# Shaping a minibinder against a response regulator receiver protein

A protein surface that mixes oily side chains with acidic ones poses two problems at once: a binder has to shield the nonpolar groups from water while leaving the carboxylates either solvated or paired. The site considered here, on a response regulator receiver protein from Chloroflexineae, is such a surface. All the structures and binding effects described below come from computation, and none has been measured.

Target sequence: MTTFDILLIEDSPSQALQFRLMLEQAGYRVQVAGTGMEGWRAASVLKPRMILLDIDLPGLDGFQVLSRLKRDRATKGTPVVMLTHRDHVSSVQRAIDLGADDYLFKDDAAVALLPVVEQAMALAQVAHA

Starting binder sequence: SRRYRRRVRRKEKYLRDMEVAMARLAGAIARTPRGEGRDDLETKFRKLKRIYDRTHRTPVPRV

Structure prediction before any mutation:
Amino acid sequence: MTTFDILLIEDSPSQALQFRLMLEQAGYRVQVAGTGMEGWRAASVLKPRMILLDIDLPGLDGFQVLSRLKRDRATKGTPVVMLTHRDHVSSVQRAIDLGADDYLFKDDAAVALLPVVEQAMALAQVAHA
Amino acid sequence: SRRYRRRVRRKEKYLRDMEVAMARLAGAIARTPRGEGRDDLETKFRKLKRIYDRTHRTPVPRV
Repeated sequence: MTTFDILLIEDSPSQALQFRLMLEQAGYRVQVAGTGMEGWRAASVLKPRMILLDIDLPGLDGFQVLSRLKRDRATKGTPVVMLTHRDHVSSVQRAIDLGADDYLFKDDAAVALLPVVEQAMALAQVAHA
Repeated sequence: SRRYRRRVRRKEKYLRDMEVAMARLAGAIARTPRGEGRDDLETKFRKLKRIYDRTHRTPVPRV
């Protein structure tokens, strides 16, 4: 029926609700996936405009999901922004090496989530040109 | 508080580690001839710097 703007891949129900509310109040249509496997399948089916992806997920972790998204023709053009508590530089570098478009600490989300999403959406439009 | 101070120290360490990573990447770019993956390295550097700048300007919440 309707195409979602943002796929949020997050296994914590309370964090997922928090981020979903922020994004929906800004006017975005949001779908949540609670596991890496659900997220990977949902990205292929729903074709969201962008993906917010946590690293610490049950089953397929966020690096594994990111790698699959960026290797699959159906999803490799979709901007992926990491949204995570991981504050190690090695995690940031690994995400960038796997093709992540940005990396946002959850601690910064109250201030930076919407600007980061807007920038990722703008990058998606340029890539289609 | 002790929790706040710990978070500040973790963020400071993270920012210093990011500065080292950016410097190493800048060196790799300087050593890489054009057309041999230099553009990919520059894209990675721009992403890393954007992440660093955002984190640097976003203060740890006090409460």

The binder has 63 residues and meets the target mainly with two helices. Its first helix lies against target residues Asp87 to Val89 and reaches Phe105 and Asp107. Its second crosses the target's Val92 and Ile96 and the strand running from Asp102 to Phe105. Every substitution is made in the binder, and each mutant is built from and compared with the best design so far, initially the starting sequence.

Mutant 1. Arginine in place of Ile51 causes a large predicted loss of affinity. From the second helix, isoleucine rests against the target's Val92, Ile96 and Tyr103, whereas with arginine the binder cannot be placed reliably at all. A charged group is probably too costly to bury among these hydrophobic side chains.

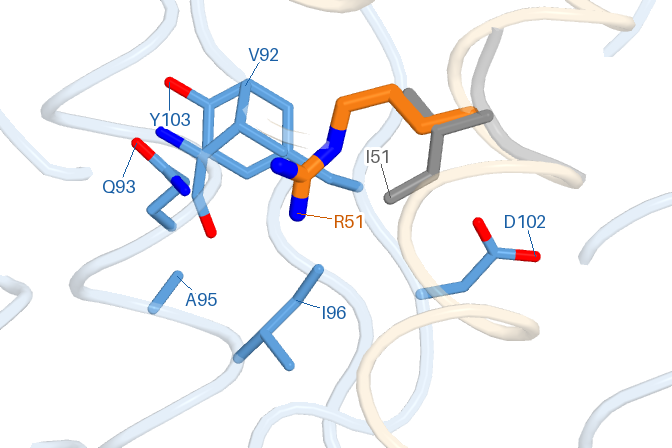
Arginine (orange) in place of binder Ile51 (gray), overlaid on the earlier design's pose, with target residues including Val92, Ile96 and Tyr103 in blue. Throughout, dashed lines are the polar contacts of just the one model drawn; the discussion ignores those that don't recur across predictions.

Mutant 2. Isoleucine in place of Thr43 leaves predicted affinity about the same. Neither side chain at this second-helix position keeps in contact with the target, so the added nonpolar surface appears to have nothing to cover. Threonine stays.

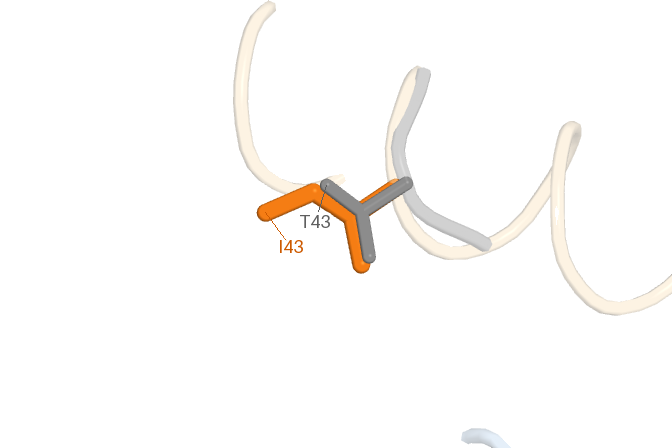
Isoleucine in place of binder Thr43, with no target residue near enough to draw.

Mutant 3. With threonine in place of Asp17, predicted affinity falls. Both residues touch the target's Val89 from the first helix, but binder Tyr14 and Thr55 lose contact with target Phe105. Threonine branches close to the backbone and may shift how the helix sits, with effects beyond its own position.

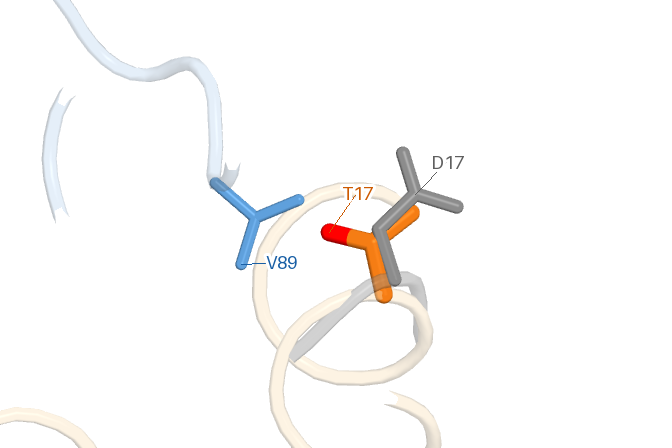
Threonine in place of binder Asp17, beside target Val89.

Mutant 4. Leucine in place of Lys47 makes no clear difference to predicted affinity. The lysine, in the second helix, leans on target Ile96 and donates a hydrogen bond to the backbone of Ala100. Leucine gives up that bond but touches Asp101 and Asp102 as well as Ile96. The trade seems even, and lysine is retained.

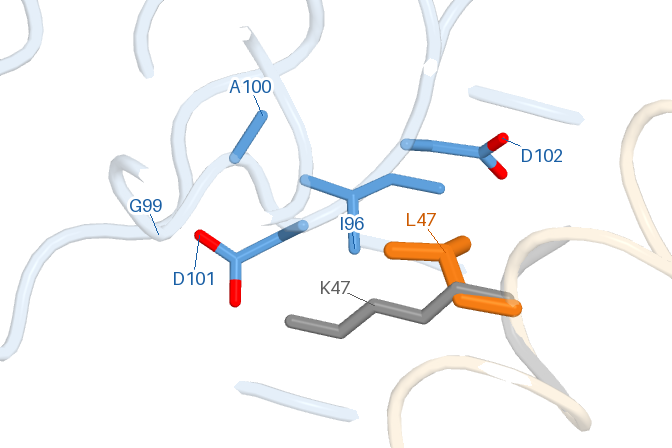
Leucine in place of binder Lys47, near target Ile96, Ala100, Asp101 and Asp102.

Mutant 5. Tyrosine in place of Arg7 brings a predicted loss. This first-helix arginine forms a salt bridge, a close pairing of opposite charges, with target Asp107. Tyrosine simply lies against that aspartate. One possible reason for the loss is that a rigid, bulky ring keeps water from the carboxylate without offering a charge in return.

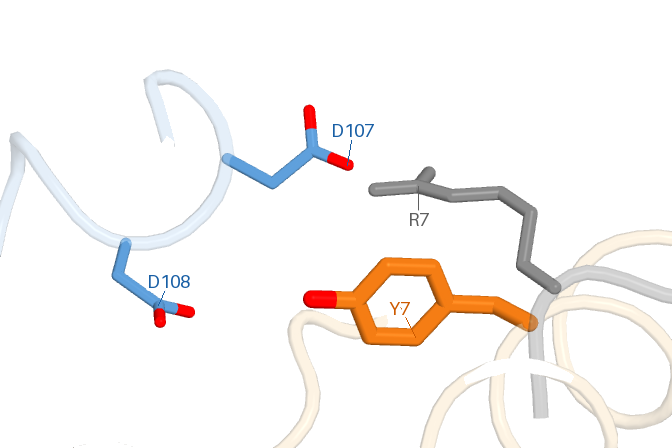
Tyrosine in place of binder Arg7, with target Asp107 and Asp108.

Mutant 6. Aspartate in place of Arg10 lowers predicted affinity. The salt bridge from the first helix to target Asp87 disappears, and the new residue finds no lasting partner. Binder Tyr14 also parts from target His88, and binder Thr55 from target Phe105. A short acidic side chain seems a poor replacement for a long basic one facing an aspartate.

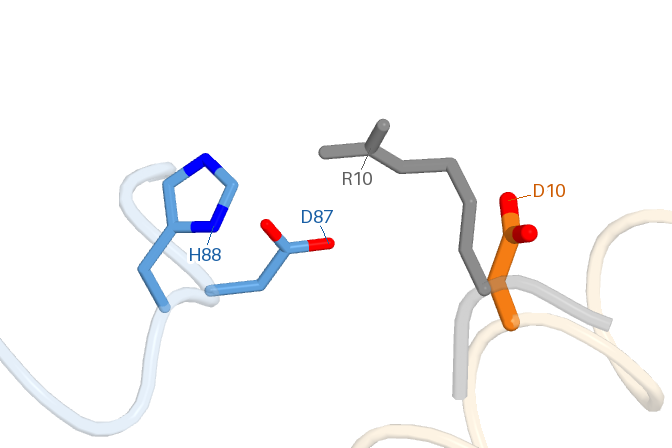
Aspartate in place of binder Arg10, near target Asp87 and His88.

Mutant 7. Threonine in place of Arg10 also gives a predicted loss. It only grazes target Asp87 and cannot form the salt bridge. Since a neutral replacement suffers as well as an acidic one, the likely explanation is that the arginine's pairing is valuable in itself.

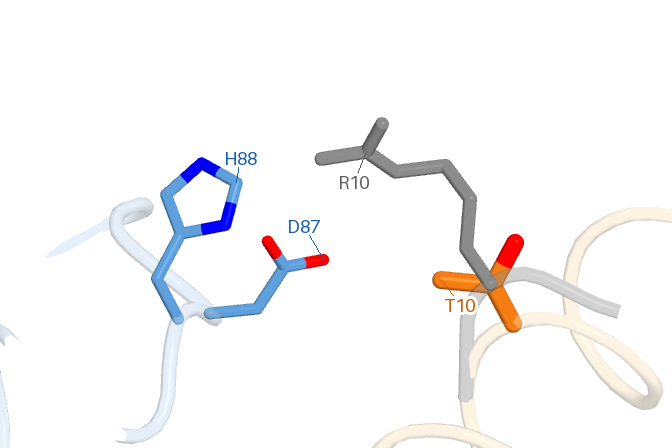
Threonine in place of binder Arg10, near target Asp87 and His88.

Mutant 8. With arginine in place of Leu25, predicted affinity rises. Leucine has no consistent contact with the target, but the longer arginine reaches from the first helix to form a hydrogen bond with target Gln93 and a salt bridge with Asp97. Among other adjustments, binder Ala21 meets Gln93, and binder Lys44 gives up its own bridge to Asp97 while still touching it. The gain plausibly comes from giving an idle position polar partners. This mutant becomes the best design so far.

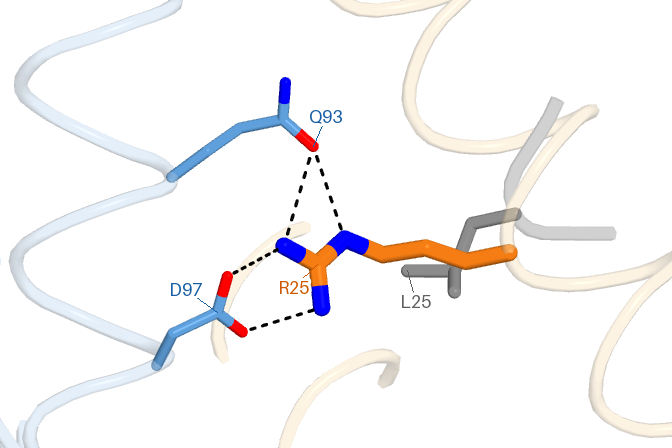
Arginine in place of binder Leu25, with target Gln93 and Asp97.

Mutant 9. Alanine in place of Lys44 leaves predicted affinity essentially level. Lysine lies across target Ile96 and Asp97 from the second helix, and alanine scarcely reaches either. Other contacts come and go, with binder Leu48 replacing Ala21 against target Gln93. With Arg25 paired to Asp97, the lysine seems dispensable, though removing it brings no benefit and it stays.

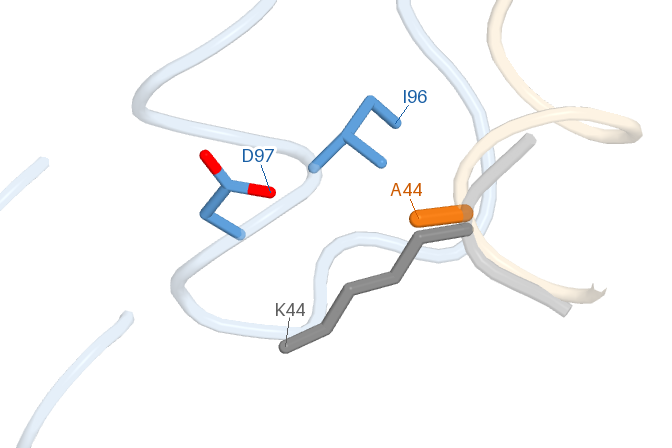
Alanine in place of binder Lys44, beside target Ile96 and Asp97.

Mutant 10. Alanine in place of Ile51 produces a predicted loss. The isoleucine's fit against target Val92, Ile96 and Tyr103 gives way to faint contact with Asp102 and Tyr103. Alanine is nonpolar, but its methyl group is probably too small to cover this patch.

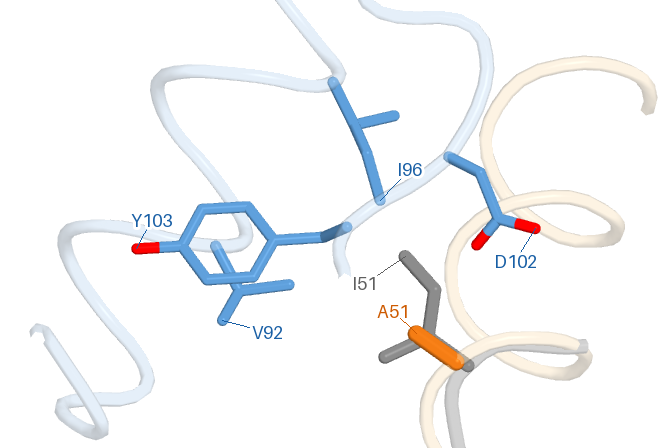
Alanine in place of binder Ile51, with target Val92, Ile96, Asp102 and Tyr103.

Mutant 11. Putting glutamate in place of Lys44 makes predicted affinity fall. Contact with target Ile96 survives, but a negative charge now sits close to Asp97. Because alanine is tolerated here, repulsion is a better explanation than the absence of lysine. A position can contribute little and still do harm.

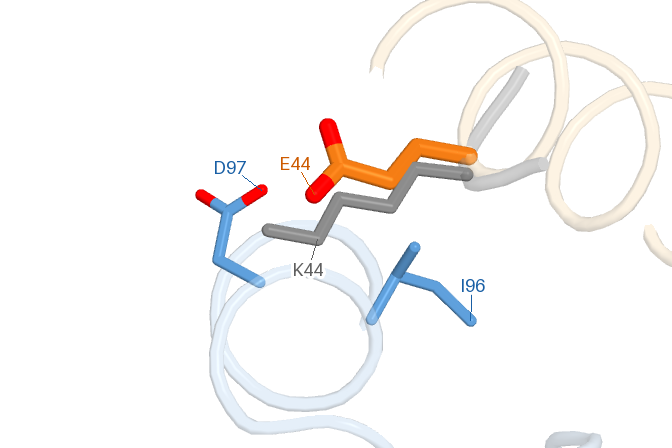
Glutamate in place of binder Lys44, beside target Ile96 and Asp97.

Mutant 12. Alanine in place of Thr55 has no appreciable effect on predicted affinity. In the best design so far, this second-helix threonine only brushes target Phe105, and alanine makes no persistent contact. There is apparently little to lose, and the substitution is not adopted.

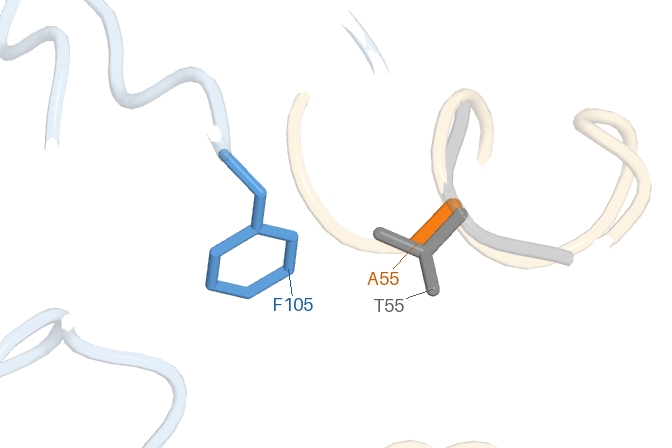
Alanine in place of binder Thr55, near target Phe105.

Mutant 13. Leucine in place of Tyr14 yields a predicted gain. From the first helix, tyrosine touches target Asp87, Val89, Val92 and Phe105, while leucine sits against Asp87, His88 and Phe105. Binder Ile51 and Thr55 now also settle on Phe105, and binder Arg54 on target Ala112, although binder Met18 leaves Val89 and Lys47 loses a salt bridge to target Asp101. The smaller side chain may let the second helix close more snugly over the phenylalanine. Leu14 joins Arg25 in the best design so far.

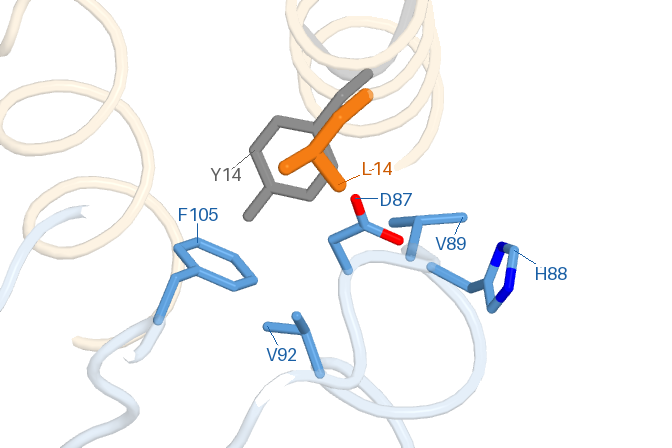
Leucine in place of binder Tyr14, among target Asp87, His88, Val89, Val92 and Phe105.

Mutant 14. With methionine in place of Arg7, predicted affinity holds steady. The salt bridge to target Asp107 is replaced by a glancing contact, which suggests that this bridge adds little. Pairing charges can cost about as much in lost hydration as it returns in attraction. Arginine remains.

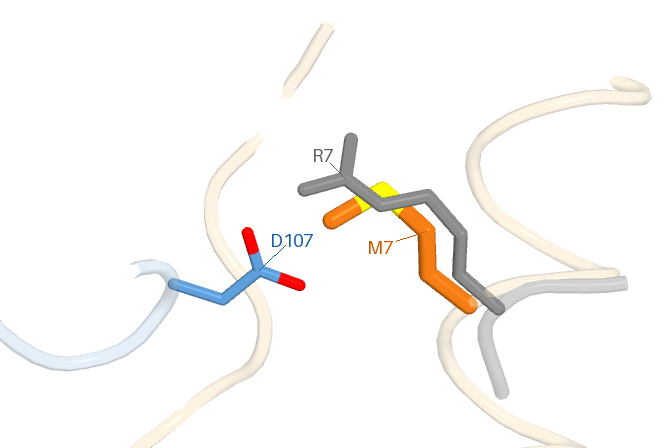
Methionine in place of binder Arg7, near target Asp107.

Mutant 15. Glutamine in place of Arg7 is likewise neutral in the predictions and is not carried forward. Glutamine has no regular contact with the target, reinforcing the idea that the bridge to Asp107 is optional. The loss with tyrosine may therefore reflect its ring, although that mutant is built on an earlier design.

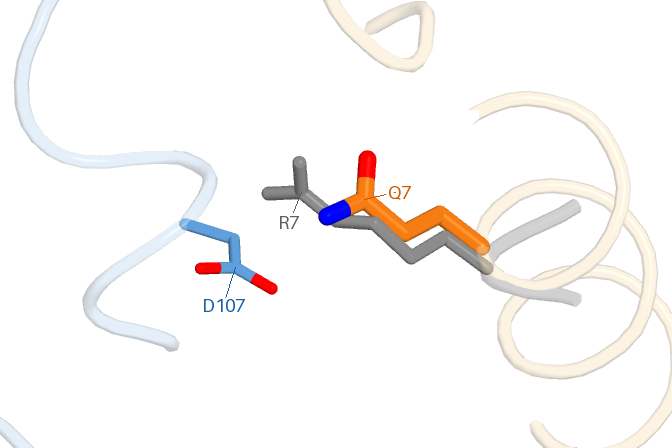
Glutamine in place of binder Arg7, near target Asp107.

Mutant 16. Arginine in place of Lys44 gives neither a predicted gain nor a loss. It keeps the contacts with target Ile96 and Asp97 and adds a salt bridge to the latter, while binder Arg50 loses its bridge to target Asp102. These changes may cancel, or Asp97 may have little use for a partner beyond Arg25. Lysine is kept.

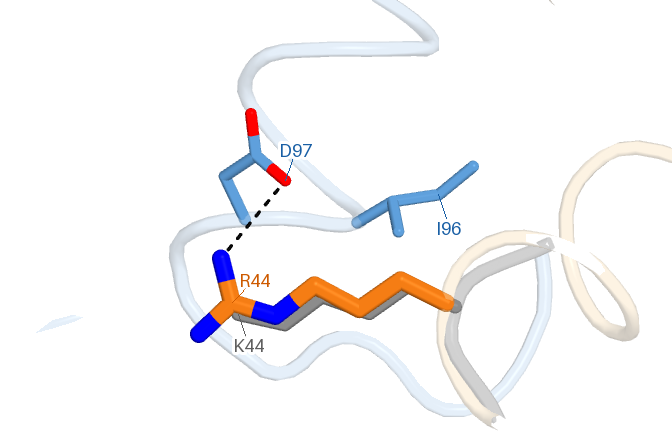
Arginine in place of binder Lys44, beside target Ile96 and Asp97.

Mutant 17. Leucine in place of Pro61 leaves predicted affinity much as it is. In the binder's terminal loop, proline skims target Asp107, and leucine skims Ala110 instead. Both contacts are probably too marginal to matter, and proline stays.

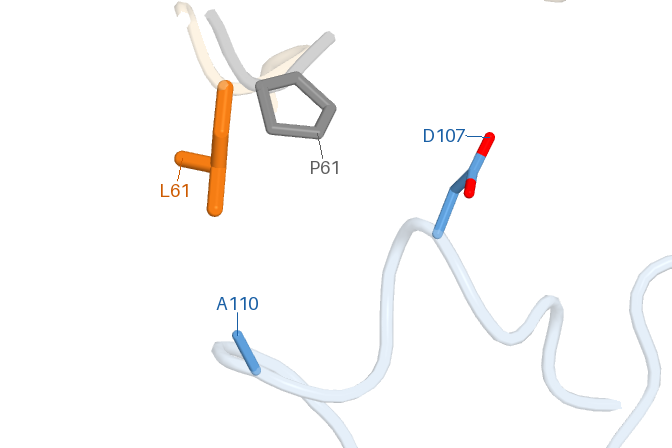
Leucine in place of binder Pro61, with target Asp107 and Ala110.

Mutant 18. With tryptophan in place of Ile51, predicted affinity falls sharply. The ring still touches target Val92, Ile96 and Tyr103, but it loses Phe105 and spreads over Ala100, Asp101 and Asp102, forming a hydrogen bond to the last. Binder Lys47 comes away from target Ile96, and binder Arg54 from target Ala112. Tryptophan seems too large for the space, making new contacts at its neighbours' expense.

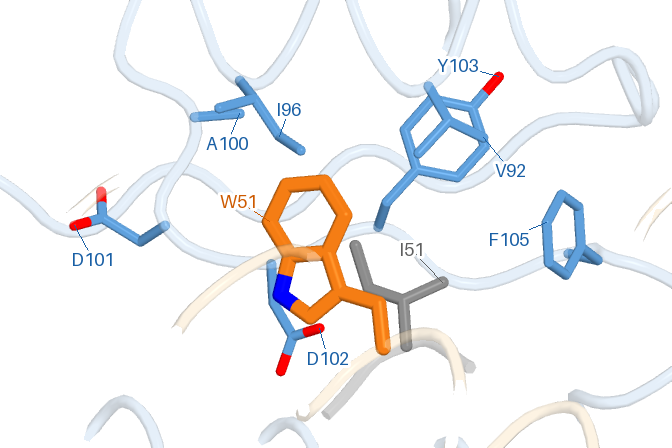
Tryptophan in place of binder Ile51, with target residues including Val92, Ile96, Asp102, Tyr103 and Phe105.

Mutant 19. Leucine in place of Ala21 brings no clear change in predicted affinity. It preserves the first helix's contact with target Gln93 and adds one with Val89. The contacts do not explain why this extra packing earns nothing, and alanine is retained.

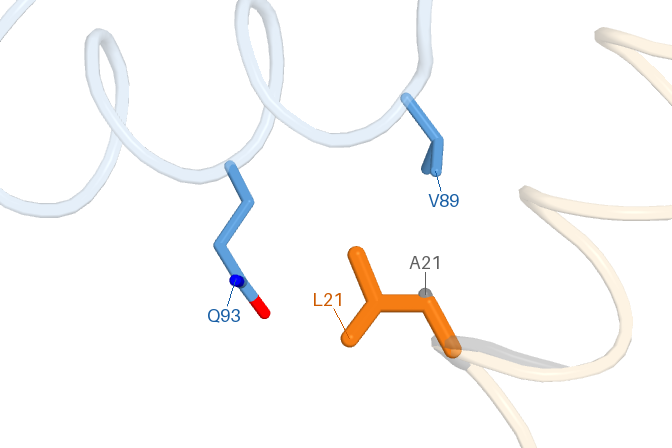
Leucine in place of binder Ala21, beside target Val89 and Gln93.

The best design overall is mutant 13, which carries arginine in place of Leu25 and leucine in place of Tyr14. Together they give a large predicted gain over the starting design, with a confidently modelled interface.

Final binder sequence: SRRYRRRVRRKEKLLRDMEVAMARRAGAIARTPRGEGRDDLETKFRKLKRIYDRTHRTPVPRV

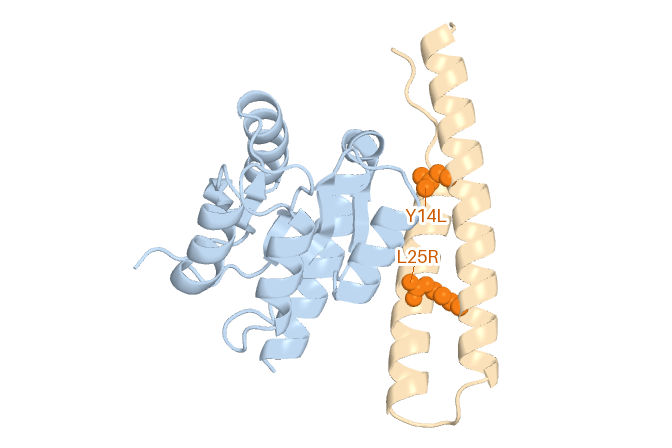
The final complex, with the target in pale blue, the binder in pale orange, and binder Leu14 and Arg25 as orange spheres.

Against this target, the predictions favor medium-sized nonpolar side chains at the centre of the interface. Binder position 51 is the most sensitive of those tested: isoleucine covers target Val92, Ile96, Tyr103 and Phe105, and a smaller residue does worse, while a charged or much bulkier one does far worse. At binder position 14, also beside Phe105, leucine is preferred to tyrosine.

Around that centre, they favor long basic side chains that reach particular aspartates: binder Arg10 for target Asp87, and binder Arg25 for target Asp97 and Gln93. Binder Arg50 and Arg54 both pair with target Asp102 in the model, though no mutant tests them. Binder positions 21, 43, 47, 55 and 61 are indifferent to the replacements tried, and positions 7 and 44 can do without their positive charge. The choices to avoid, by these predictions, are an acid at position 44, tyrosine at 7, threonine at 17, removal of the arginine at 10 and, above all, a marked change of size or charge at 51.